Client: My target is a bacterial flavodoxin domain-containing protein, or possibly one domain of it. The site is a short helix and the loops around it, and my binder is a 69-residue minibinder.

Target sequence: MKTAIIYASSHHGNTKKLVDAIAKENQVDAIDIISEKDADISDYDFIGIASGIVFSKYYPQILEYLEKKLPAGKKVFFIHTAGDPRENQNGSAKKITDERECEYLGTYFCKGFDTFGPFKIIGGINKKHPDQSDIDGAVKFFDGIKRKYIFQVYPVSYECN

Starting binder: QPDVDYEEMKKIGNEAKRILGAKSPRMQKFVILFNAEGDMELMDRLFEELMNDPEFMKAIKEAREKVLQ

Consultant: The target's helix carries P118, F119, K120, I121 and I122, and nearby loops supply F55, F116 and I125 through K128. Every structure and outcome I describe is computed, not measured.

Client: Take the start as our working design. Does R64→P improve predicted binding, or is it a liability?

Consultant: It's a predicted liability. In the binder's fourth helix, R64 hydrogen-bonds to the backbone of target I122, and with proline no reliable complex emerges. Proline cannot donate that bond and may also distort the helix. We keep R64.

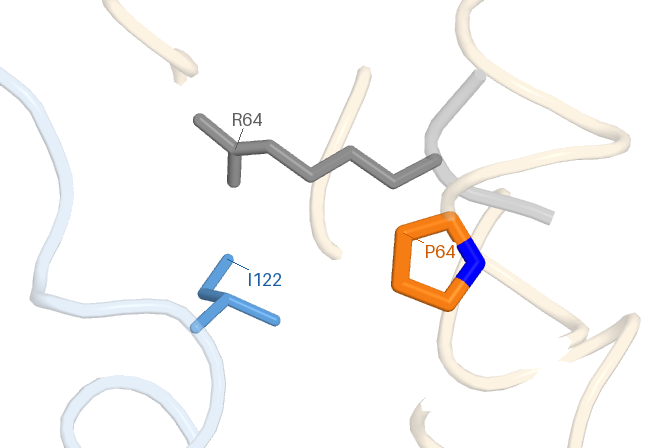
R64→P beside target I122, with the old side chain gray, the new one orange and target residues blue. Dashes in these pictures mark polar contacts in a single prediction; the text counts only contacts that most of the models share.

Client: Following L50→E, how does the binder compare with the working design?

Consultant: It's predicted to bind worse, so L50 stays. This third-helix leucine only grazes target I121, yet the variant has no dependable placement. A charge may be unwelcome in the binder's own hydrophobic packing.

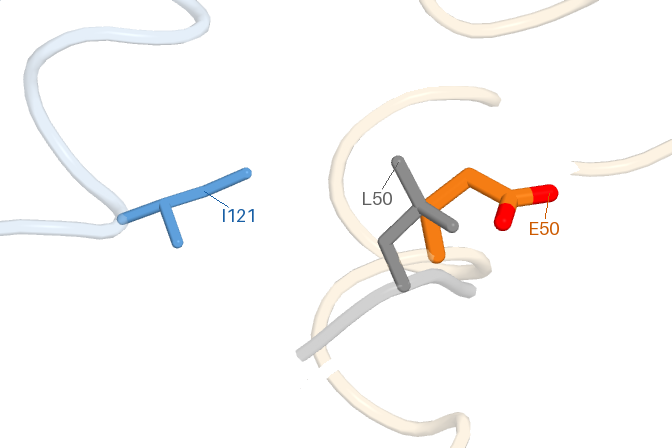
L50→E near target I121.

Client: Does D3→E with L33→I impair modelled binding?

Consultant: Yes, it's predicted to suffer, and we take neither swap. D3, in the binder's opening loop, hydrogen-bonds to the backbone of target N126 and K127. L33, in its second helix, lies against target G117, P118 and I121. The variant's position is uncertain; either the longer acid or the β-branched isoleucine could be responsible.

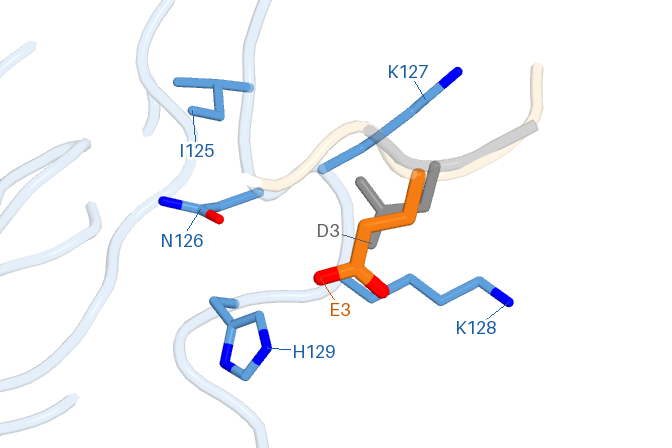
D3→E beside target residues I125 through H129.

Client: If the binder carried M9→F, would its predicted binding get stronger?

Consultant: Yes, much stronger in the model. In the binder's first helix, both side chains meet target P118, F119, I122 and I125. The partners are unchanged, so I infer that a rigid aromatic ring fills this hydrophobic patch better. F9 joins the working design.

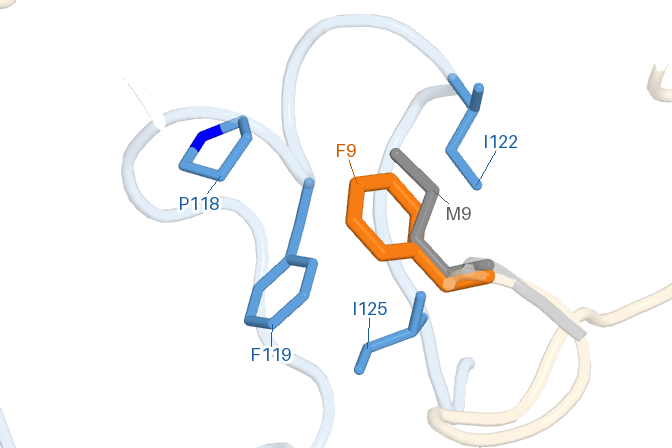
M9→F among target P118, F119, I122 and I125.

Client: After F47→Q, is the binder expected to bind more or less avidly?

Consultant: More avidly, the prediction suggests, and we adopt it. F47, in the binder's third helix, rests on target K120 and I121; glutamine keeps only K120. Binder F30 also leaves target P118, and binder E37 leaves target F55. Lost contacts don't explain a gain, though a bulky ring may fit poorly beside the lysine.

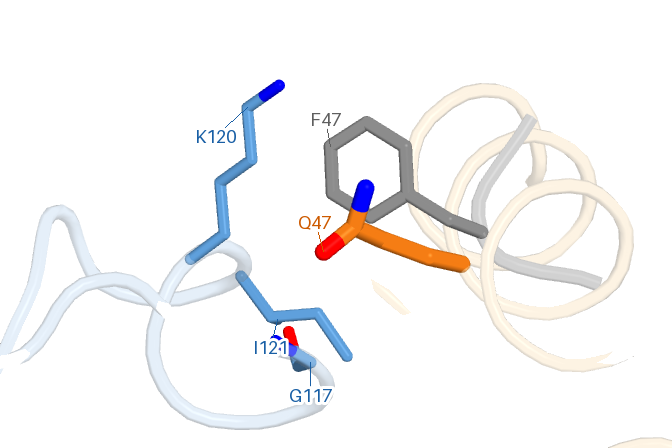
F47→Q near target G117, K120 and I121.

Client: If we make R26→P and F34→W, do we lose predicted affinity?

Consultant: No, the model has us gaining it, and both swaps go forward. Both lie in the binder's second helix, where position 26 has no consistent target contact before or after. W34 keeps phenylalanine's contact with target P118 and also reaches F119. The larger ring plausibly helps, but this step can't separate the two swaps.

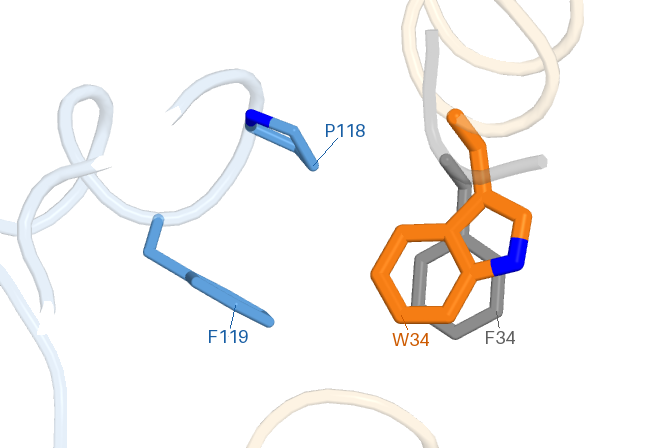
F34→W beside target P118 and F119.

Client: Does F9→M with G38→S improve modelled binding, or is it a liability?

Consultant: Neither; it's predicted to be neutral, and the working design stands. Binder M9 loses target P118 but holds F119, I122 and I125. Position 38, in a binder loop, only brushes target F55 either way. Given phenylalanine's earlier advantage, the contacts don't explain the tie.

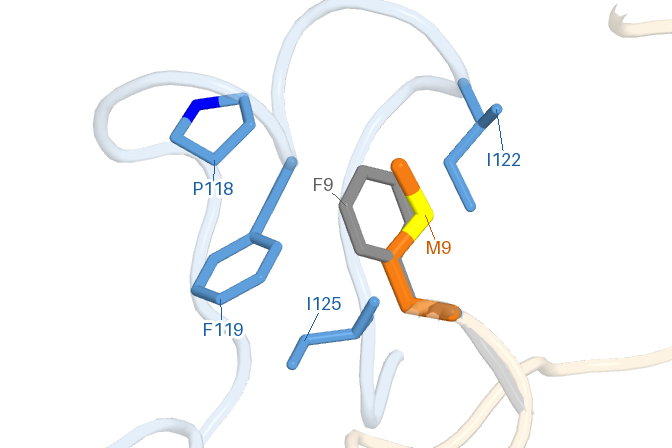
F9→M among target P118, F119, I122 and I125.

Client: Following D39→F and F56→L, how does the binder compare?

Consultant: It's predicted to bind far worse than the working design, so we drop both. In the binder's loop, F39 loses aspartate's faint touch on target F55. In its fourth helix, L56 scarcely reaches target I121, where F56 sits firmly. Binder I60 also leaves I121, and W34 leaves target F119. Binder L33, E37 and M51 gain target I121, F55 and K120 respectively, evidently without compensating. Looser fourth-helix packing is a plausible cause, though F39 may contribute.

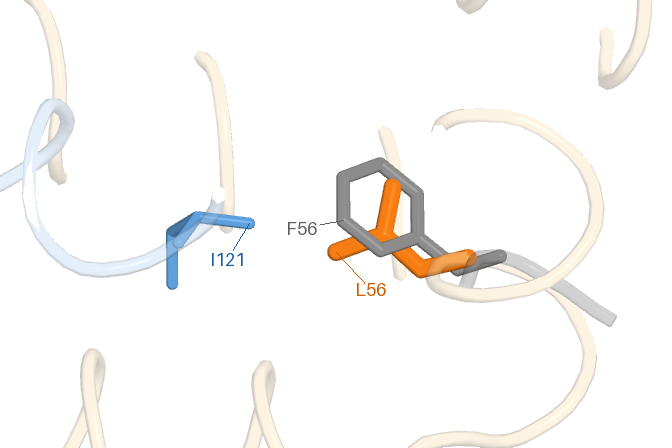
F56→L beside target I121.

Client: Does F9→R impair predicted binding?

Consultant: Yes, severely, in the model. Binder F9 nestles among target P118, F119, I122 and I125, whereas the arginine variant finds no trustworthy placement. Burying a charge in that greasy patch is probably too costly. F9 stays.

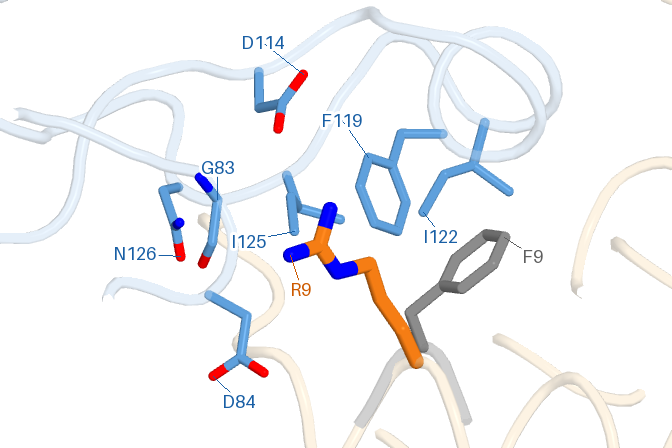
F9→R, overlaid on the working design's pose, with target residues including D84, D114, F119, I122 and I125.

Client: If the binder carried D3→N and L33→K, would modelled binding get stronger?

Consultant: No, it's predicted to weaken sharply, so neither is kept. Binder D3 now hydrogen-bonds to the backbone of target N126, K127 and K128, while asparagine holds only K127. Binder K33 gives up leucine's contact with target P118, and binder Q47 and M57 lose target K120 and I121 respectively. A carboxylate likely suits those backbone amides better, and leucine the proline ring, but I can't divide the blame.

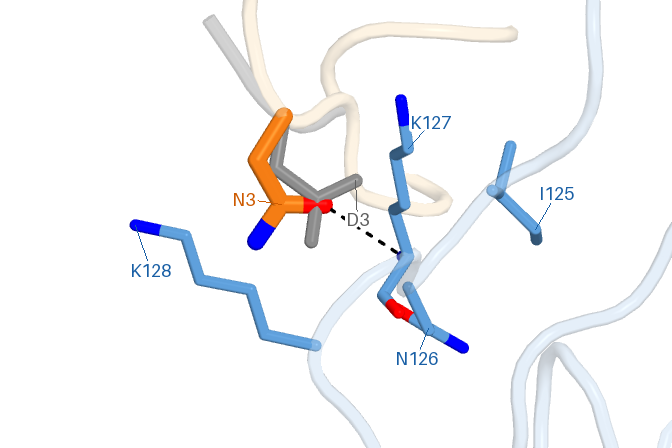
D3→N beside target I125, N126, K127 and K128.

Client: After M43→V and Q47→A, is predicted binding more or less avid?

Consultant: More avid, it seems from the model, and both enter the working design. In the binder's third helix, V43 keeps methionine's contacts with target F55 and F116. A47 merely skims target G117, K120 and I121, while K120 gains a salt bridge with binder E48 and contact with binder M51. Smaller side chains may let this helix settle closer, though neither swap is tested alone.

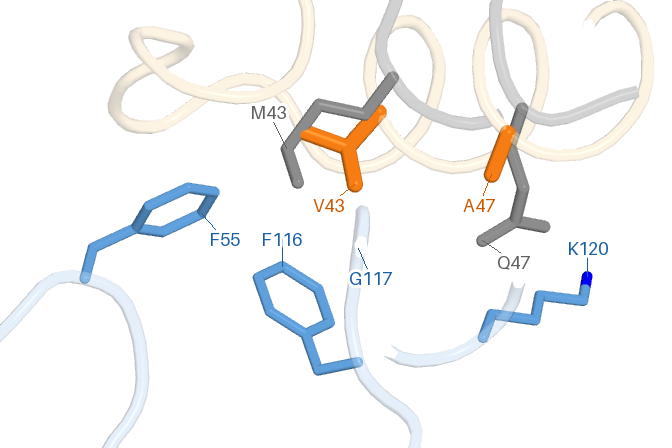
M43→V and Q47→A near target F55, F116, G117 and K120.

Client: If we make F56→V and R64→E, do we lose computed affinity?

Consultant: Yes, predicted affinity falls, and we keep neither. Binder V56 no longer reaches target I121, while position 64 now only grazes target I122 with either side chain. Binder D3 also loses target N126, and W34 loses target F119. Shrinking F56 again accompanies a loss, though again alongside another swap.

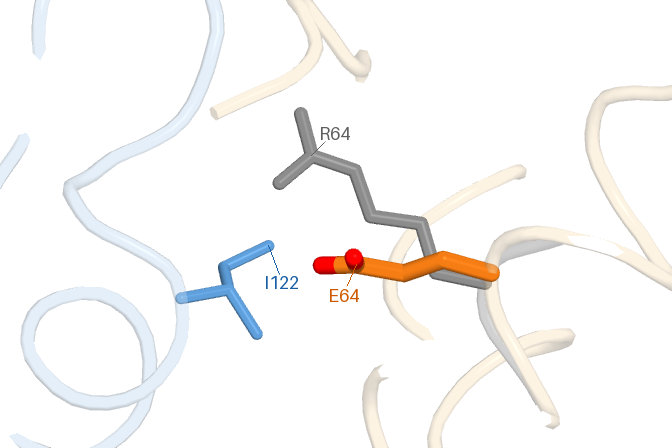
R64→E beside target I122.

Client: Is F9→M with D39→M an improvement or a liability?

Consultant: Neither; predicted binding is about level, so nothing changes. Binder M9 again gives up target P118, position 39 stays at the fringe of target F55, and binder M40 slips off F55. Those losses apparently cost little here.

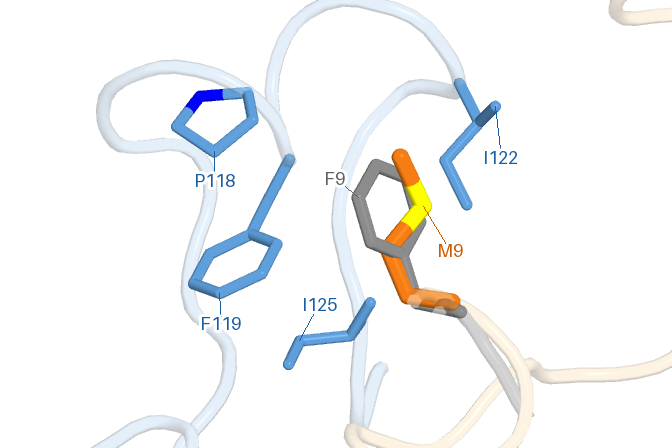
F9→M with target P118, F119, I122 and I125.

Client: Following F9→M and M51→K, how does the binder compare with the working design?

Consultant: It's expected to bind comparably, and we carry neither forward. Binder positions 9 and 40 lose the same contacts as in the previous step. In the third helix, K51 lies against target K120 and I121 as methionine does, perhaps using its hydrocarbon stem while its charge stays in water.

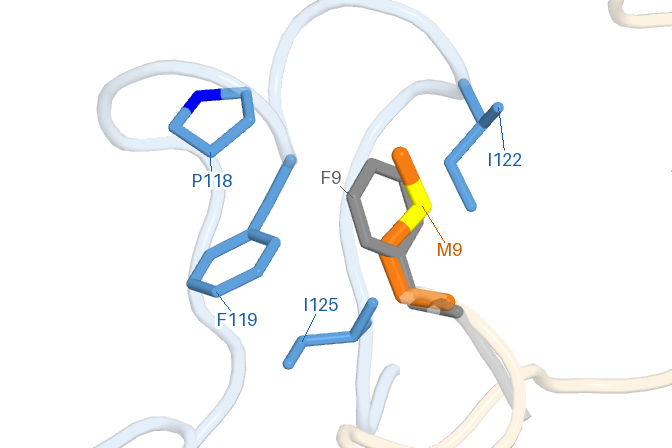
F9→M facing target P118, F119, I122 and I125.

Client: Does E37→H impair modelled binding?

Consultant: No, predicted binding is left intact. Either side chain in this binder loop only brushes target F55, which probably explains the indifference. E37 stays.

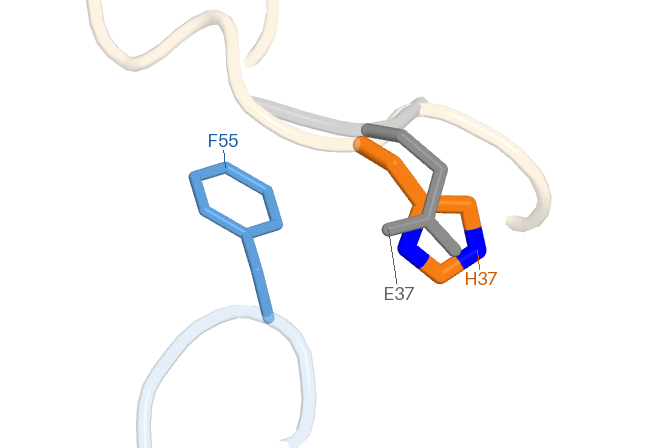
E37→H near target F55.

Client: If the binder carried E37→R and L50→V, would predicted binding get stronger?

Consultant: No, it would stay about the same in the model, so the working design holds. Binder R37 remains marginal to target F55. Binder L50 by now rests on target I121, and valine preserves that contact, although binder F30 loses target P118. Unlike the earlier glutamate, valine keeps position 50 hydrophobic, which may be why it's tolerated.

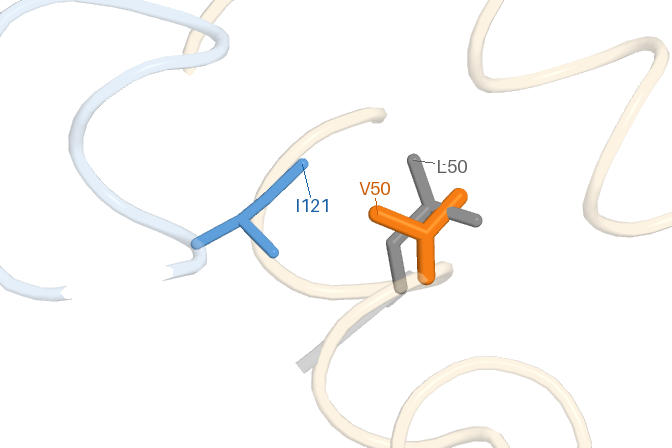
L50→V beside target I121.

Client: Which design ranks highest overall?

Consultant: The one carrying M9→F, R26→P, F34→W, M43→V and F47→A. It's predicted to bind far better than the start, and its interface is modelled with confidence.

Its sequence: QPDVDYEEFKKIGNEAKRILGAKSPPMQKFVILWNAEGDMELVDRLAEELMNDPEFMKAIKEAREKVLQ

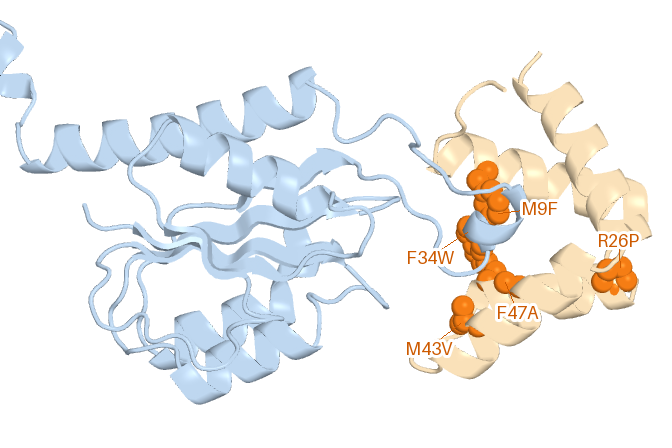
The whole final complex, with the target pale blue, the binder pale orange and side chains that differ from the start as orange spheres.

Client: So what does this target want from a binder?

Consultant: The predictions favor hydrophobic cover for its short helix. Binder position 9 meets target P118, F119, I122 and I125 and suits phenylalanine, although methionine ties with it in later paired swaps. Binder L33 and W34 cover target P118, with W34 extending to F119. Binder L50, F56 and I60 gather around target I121, while M40 and V43 meet target F55 and F116.

At the polar edges, the models favor binder D3 against the backbone of target N126 through K128, and a small residue at binder position 47, with neighboring E48 pairing with target K120. Binder position 37 tolerates variety.

On the binder, they argue against arginine at 9, glutamate at 50, phenylalanine at 47 and proline at 64. Replacing D3 or L33, or shrinking F56, also looks unfavorable, though that evidence comes only from paired swaps.